Substitutions in a minibinder against an HhH-GPD domain-containing protein

The target was an HhH-GPD domain-containing protein.

Target sequence: MASHKYSTYQLLIATLISLRTKDNVTLAAAQRLFAIANTPSEICNLSHKKIEKIIFPSGFYKRKAKTIQQISCILVHQYNGILPSKEALLLNLPGVGRKTATLVLGLGFHIPAICVDTHVHRIANRMGWIKTKKVEDTELELRTLVPKQYWIEINSLLVSFGQQICRPISPLCSHCMFQTTCPKKNVKQYR

Starting binder sequence: MSEEEKEERKKRYRASFREAIEFMKEMKRRAKESGDDEDRELYRIAKILLRIFVIVLYKKFLQ

Modelled complex:
């Protein structure tokens, strides 16, 4: 994720840019945007066309630019320029789903939450911690298993582990410290 | 589950954790020798994940 000095608002915006976008592209786009505008008021005052140019070539940058502007203006007009810390309010923001809201709550507001994405879902099932089909069920079961002190960081841990070792296709089980204990559920081939 | 079955499962998990710890020692040595930031980060992640894994299996196994 981008700078450790980002405000929670900046974290939300960077997270939106990051969706379906490589990390290096996300970092560069966020840095360019925040060099020009880094508060809800400032970004609300940018046209979505200008935001598009700033965040190019992030994936889906035209839709993201509209969403980023819309969110920023909502914050200015309805929340006094302050990002709310309640999940329900975050979910009402355009373009903000449960994954984004959970990540913002956990990393930005330091409210204990588990963000379950495809990496978390895949790995928890592969390791036999849970047996679920839906991401929503995975989150519920993980809340009963993972100590709260790890809820904020477990997503980033498993994303990194899933990118480097427990990959979606042909995981590198020979390089995994869990290779002898892991039941490798739903793993068809591994290296 | 009988007390014998619980004890055998605990024995298998203890052996598996010892193997994971030995694997972690190798990861640490590799990160130190290589100086590779990727290896250091992977070792850091592995340490935390092992701790979580122990706790999760304890909950599933001993309940």

All structures were computed, and every statement about binding is a prediction drawn from a modeled interface, not a measurement.

Variant 1. With I45V in its second helix, the design was expected to be a stronger binder than the starting sequence. Both the isoleucine and the valine rested against target L157. Valine keeps the branched, nonpolar character with one carbon fewer and may have fitted more easily, although the unchanged contact did not explain the gain. This variant became the current lead.

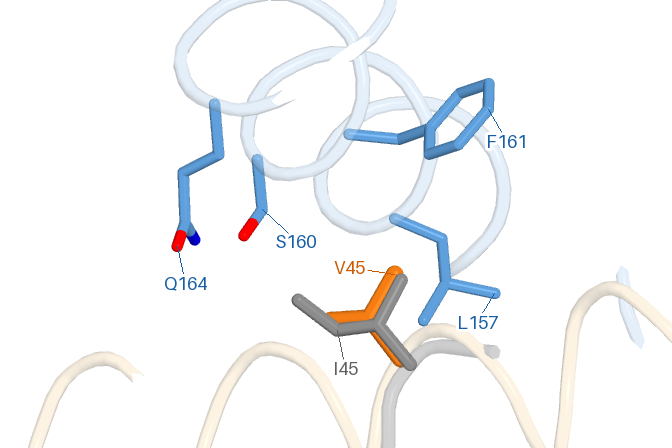
Binder I45V beside target L157, S160, F161 and Q164, with the old side chain in gray, the new one in orange and target residues in blue. Only one of the repeated predictions is pictured each time, with dashes for its possible hydrogen bonds; some don't hold up in repeat predictions, and the text doesn't count them.

Variant 2. Combining E41L and F53Q gave what was expected to be a weaker binder than the current lead. Binder F53 had lain against target M127, W129, F178 and T181. Glutamine kept the F178 contact and formed hydrogen bonds to W129 and T181, but no longer reached M127. Binder residue 41 only grazed target S160 in either form. The new hydrogen bonds may not have repaid the lost aromatic packing, but neither substitution was tested alone. Both were dropped.

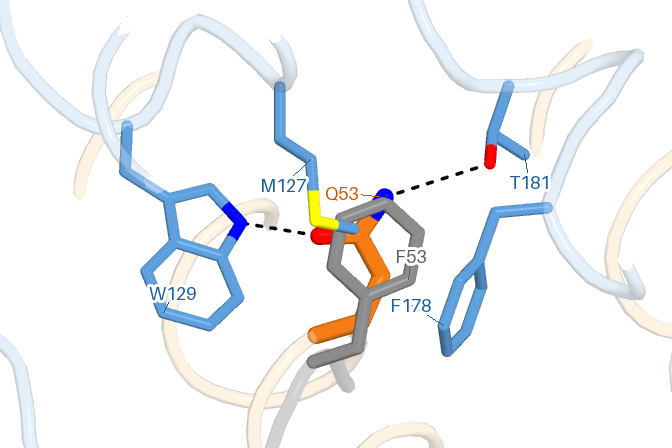
Binder F53Q among target M127, W129, F178 and T181.

Variant 3. F23G with I52T was expected to make a far weaker binder. In the current lead, F23 on the first helix covered target H175, C176 and M177, while I52 on the second met target Y150 and I154. The variant could not be placed reliably on the target, so its contacts were unknown. Glycine removes the ring and tends to destabilize helices, and threonine brings a hydroxyl into a nonpolar contact, so either could have contributed. Neither was kept.

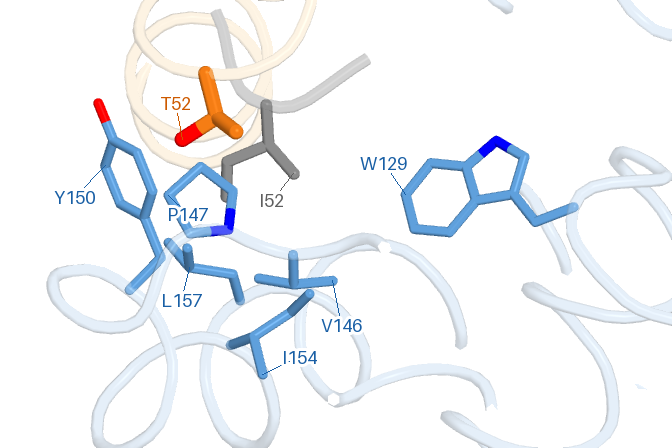
Binder I52T, with the variant laid onto the earlier design's pose, near target W129, Y150 and I154.

Variant 4. A far weaker binder was also expected from R51I with I52L, and the pair was discarded. Binder residue 51 remained at the fringe of target Y150, and L52 met target Y150 and I154 as isoleucine had. Elsewhere, the binder lost contacts from F23 to target C176, M24 to target M177 and L42 to target I165, while gaining others with target W129 and T181. Leucine's different branching might have shifted the helices, but the contacts did not clearly account for so large a loss, and R51I could not be excluded.

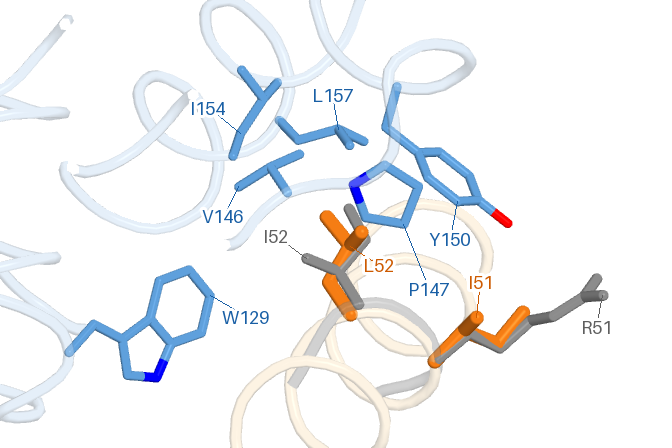
Binder I52L and R51I near target W129, P147, Y150 and I154.

Variant 5. The design carrying A20F and K60L was expected to bind more weakly than the current lead. Binder F20 extended beyond alanine's contact with target M177 to reach F178 and T181, and binder L60 touched target W129 as well as L145. However, binder F23, M24 and L50 lost their respective contacts with target H175, M177 and F178. The added ring may have displaced its neighbors, or the lysine's charge may have mattered. The pair was not retained.

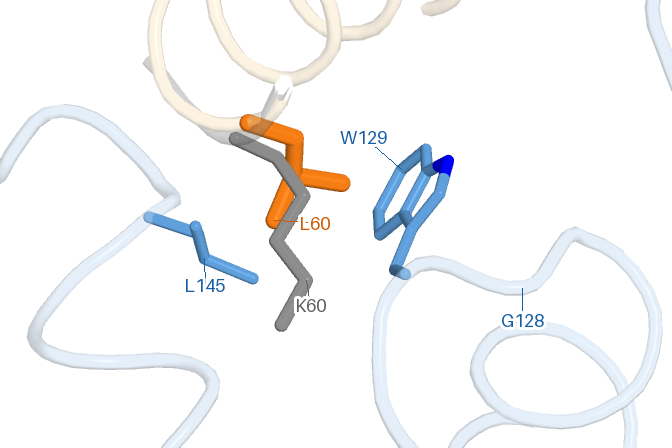
Binder K60L beside target G128, W129 and L145.

Variant 6. On its own, I48L yielded a design expected to be a weaker binder. Binder I48 had spanned target Y150 and L157, whereas leucine touched only L157. Because the two side chains are the same size, the position of the branch probably determined whether the tyrosine ring was within reach. Isoleucine stayed.

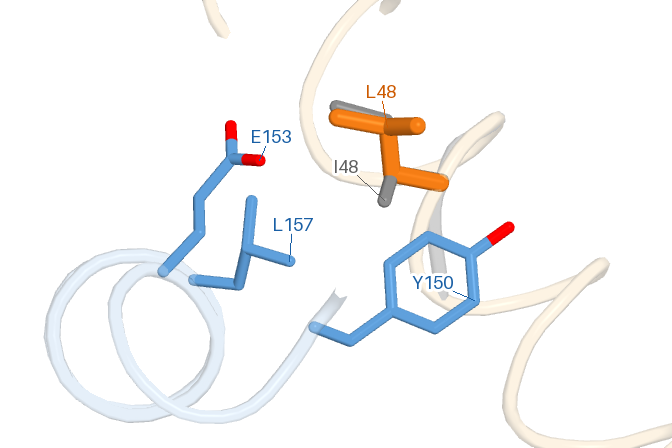
Binder I48L next to target Y150, E153 and L157.

Variant 7. K59E, near the end of the second helix, was expected to weaken binding greatly. The binder's lysine had lain against target L145, but glutamate made no lasting contact with the target. Lysine offers a long hydrocarbon stem for packing against a leucine, and the shorter, oppositely charged side chain was probably a poor replacement. Length and charge could not be separated as causes. K59 was retained.

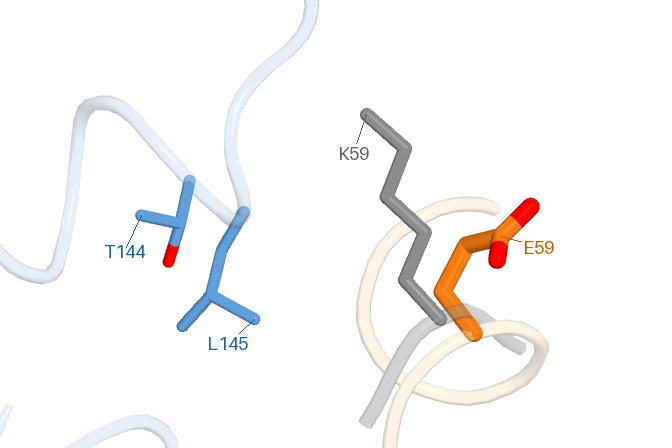
Binder K59E near target T144 and L145.

Variant 8. F23Y and L42I together were expected to produce a weaker binder. Binder Y23 kept the contact with target M177 but gave up H175 and C176, and binder I42 kept target Q164 but lost I165. Binder M24 and L50 also parted from target M177 and F178, respectively. Both substitutions were chemically conservative, so the thinner packing suggested a region sensitive to exact shape, without showing which change mattered more. The current lead was unchanged.

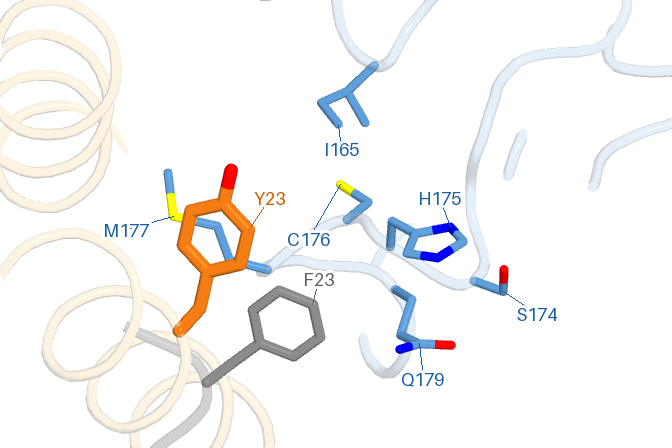
Binder F23Y near target I165, H175, C176 and M177.

Variant 9. With E38S and L50V, the expectation was again a weaker binder. Serine lost the marginal contact that binder E38 had made with target Q164. Binder V50 still touched target F178, but binder M24 and A46 lost target M177, and binder L42 lost target I165. New hydrogen bonds from the first helix to target T180 and T181 apparently did not compensate for the looser nonpolar packing. Both substitutions were set aside.

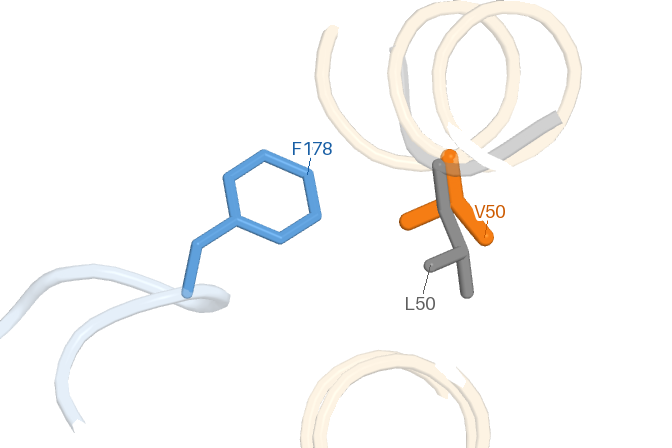
Binder L50V beside target F178.

Variant 10. F53N combined with V56I was expected to be a stronger binder than the current lead. Binder N53 gave up target M127, stayed against F178 and formed hydrogen bonds to W129 and T181. Binder I56 met target W129 and L145, as valine had. On the binder's first helix, S16, F17 and M27 gained contacts with target T180, T181 and M177, respectively. Glutamine had found the same hydrogen-bond partners in variant 2, so those bonds alone did not explain the gain. The shorter asparagine may have fitted better, or the accompanying substitutions may have made the difference. F53N and V56I joined I45V in the current lead.

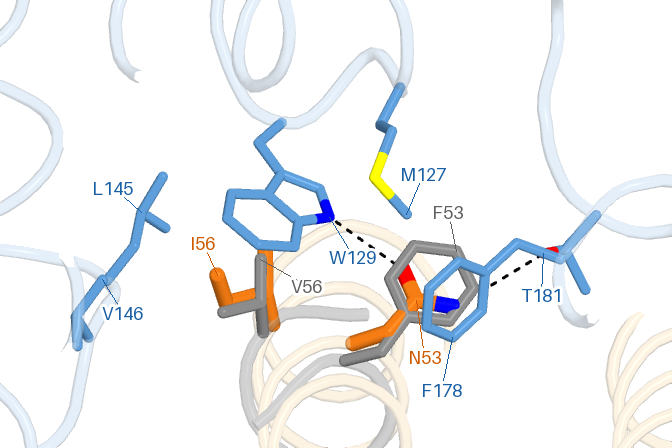
Binder F53N and V56I among target M127, W129, L145, F178 and T181.

Variant 11. Adding A20V led to a design expected to be a weaker binder. Like alanine, the valine only brushed target M177, while binder F17, M27 and L42 lost their respective contacts with target T181, M177 and Q164. In this setting, the larger side chain seemed to disturb nearby packing without adding any of its own. It was not adopted.

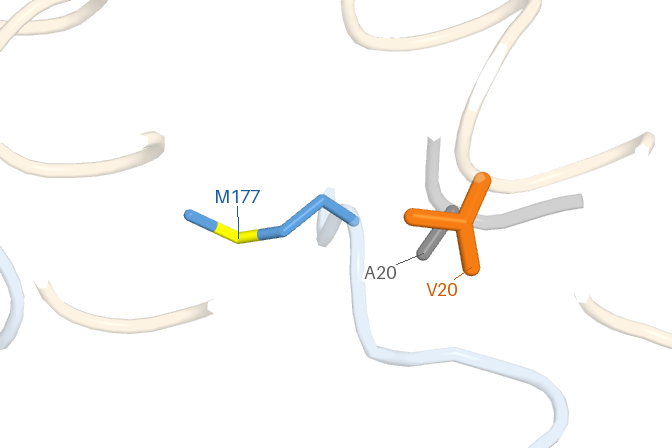
Binder A20V near target M177.

Variant 12. R40I left the expected binding about the same. Neither arginine nor isoleucine at this position on the binder's second helix made a persistent contact with the target, which probably explained why removing the charge mattered so little. The current lead kept R40.

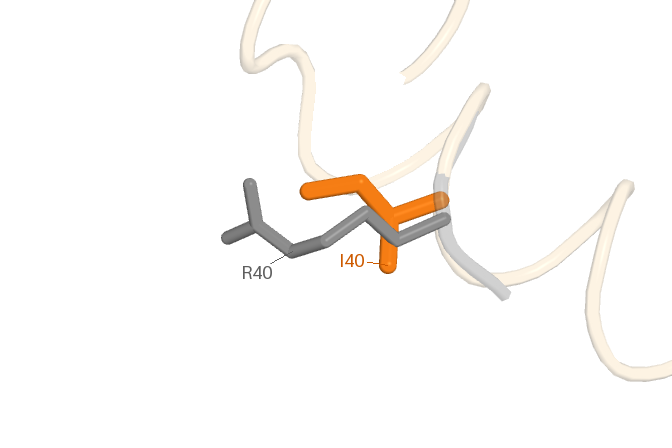
Binder R40I, with no target residue close enough to be drawn.

Variant 13. A stronger binder was expected when M24L and L50F were introduced together. Binder L24 no longer touched target M177 as methionine had, and binder F50 took over leucine's contact with target F178. A phenylalanine can offer a broader face to another aromatic ring, which might have outweighed the lost contact, although the change at binder position 24 could also have helped by making room. Their contributions were not separated. Both were carried into the current lead.

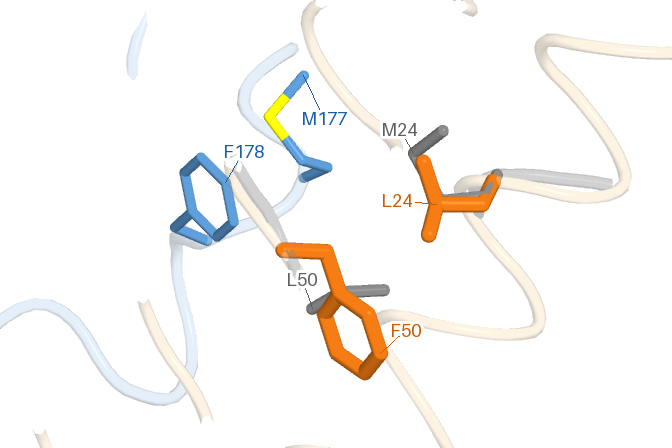
Binder L50F and M24L beside target M177 and F178.

Variant 14. The F17L variant was expected to be a weaker binder. Binder F17 had leaned on target T181, and leucine found no stable partner. The loss spread to other binder residues: Y13 left target T181, S16 left target T180, and N53 lost its hydrogen bond to target T181. The ring therefore appeared to support a cluster of interactions around these threonines, and it was retained.

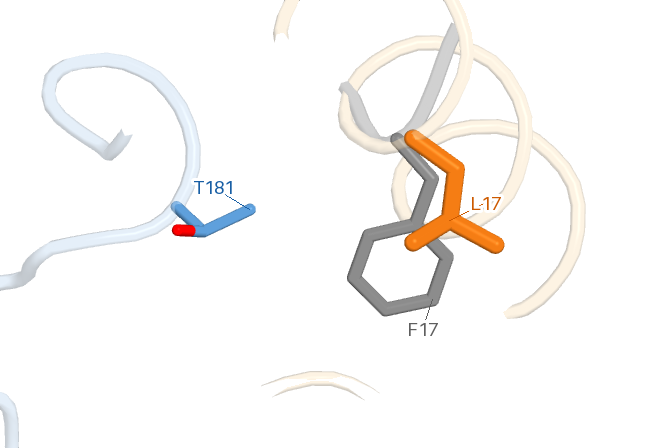
Binder F17L next to target T181.

Variant 15. I21Y, paired with the reversion I56V, was expected to bind about as well as the current lead. Binder residue 21 had no sustained target contact in either form, and V56 preserved the contacts with target W129 and L145. Binder I52 and N53 gained contacts with target V146 and M127, respectively, without evident benefit. The apparent tolerance of valine hinted that F53N had mattered more in variant 10, though I21Y and the changed background left this uncertain. Neither substitution was taken forward.

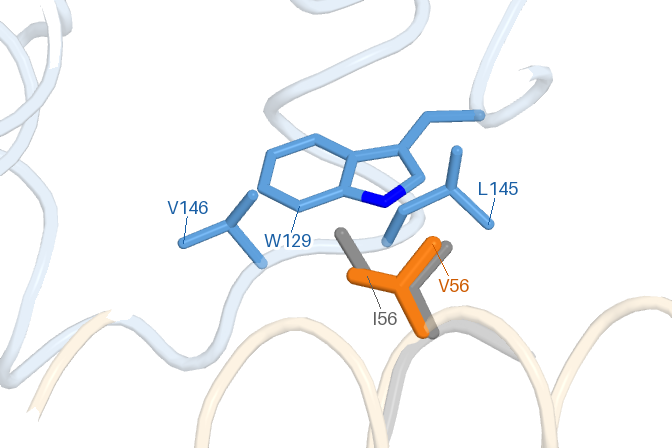
Binder I56V beside target W129, L145 and V146.

Variant 16. A20V was tried again, now alongside L24 and F50, and the expected binding was essentially unchanged. Where alanine had only skimmed target M177, valine settled against both M177 and F178. Binder E19 gained a contact with target T180, but binder N53 lost its contact with target F178, so the gains and losses may have canceled. The contrast with variant 11 suggested that the cost of valine depended on the surrounding side chains. A20 was kept.

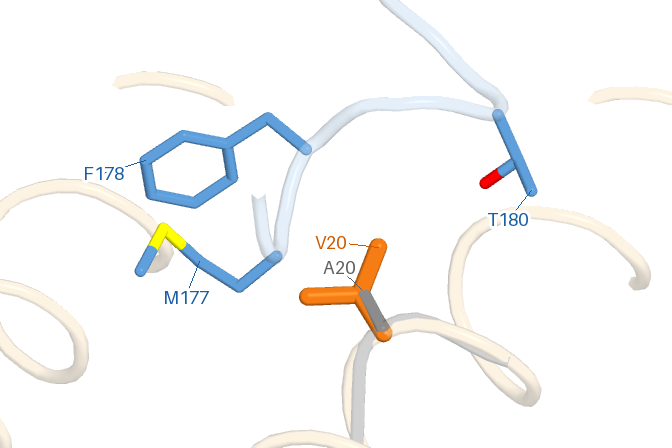
Binder A20V near target M177, F178 and T180.

The best design overall was variant 13, which carried M24L, I45V, L50F, F53N and V56I. It was expected to be a far stronger binder than the starting design, and its interface was modeled with confidence.

Final binder sequence: MSEEEKEERKKRYRASFREAIEFLKEMKRRAKESGDDEDRELYRVAKILFRINVIILYKKFLQ

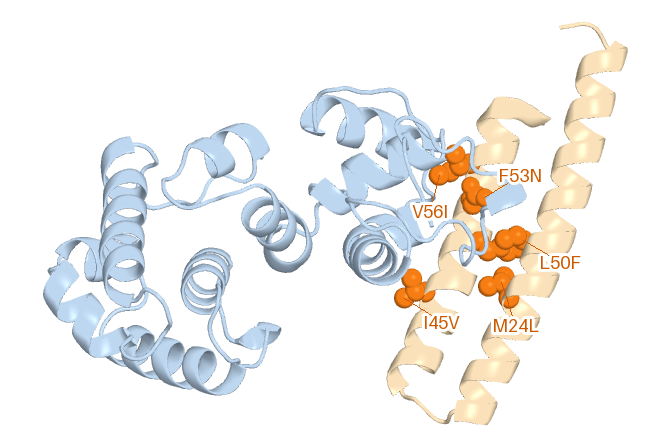
The final complex, with the target in pale blue, the binder in pale orange and the side chains that differ from the start as orange spheres.

The predictions favored a largely nonpolar face on the binder's second helix, with closely matched side-chain shapes. This meant V45 against target L157 and S160, I48 across target Y150 and L157, and I52 against target W129, Y150 and I154. Binder L49, which was never varied, sat among target L157, L158, F161 and F178, and binder L42 met target Q164 and I165. Binder F50 against target F178, and the short amide of binder N53 hydrogen-bonded to target W129 and T181, were each favored as part of a pair. Either isoleucine or valine appeared acceptable at binder position 56. Near the helix end, binder K59 and K60 formed hydrogen bonds to the target backbone at L145 and W129, respectively. On the first helix, the predictions favored phenylalanines: F17 at target T181, and F23 across target H175, C176 and M177.

The clearest binder substitutions to avoid, on these predictions, were K59E, I48L and F17L. Replacements at binder positions 23 and 52 were also disfavored, although they were tested only in pairs, and extra bulk at position 20 brought no benefit. Overall, the predictions favored side chains that preserved the packing of their neighbors, and neither a conservative substitution nor an added contact ensured stronger expected binding.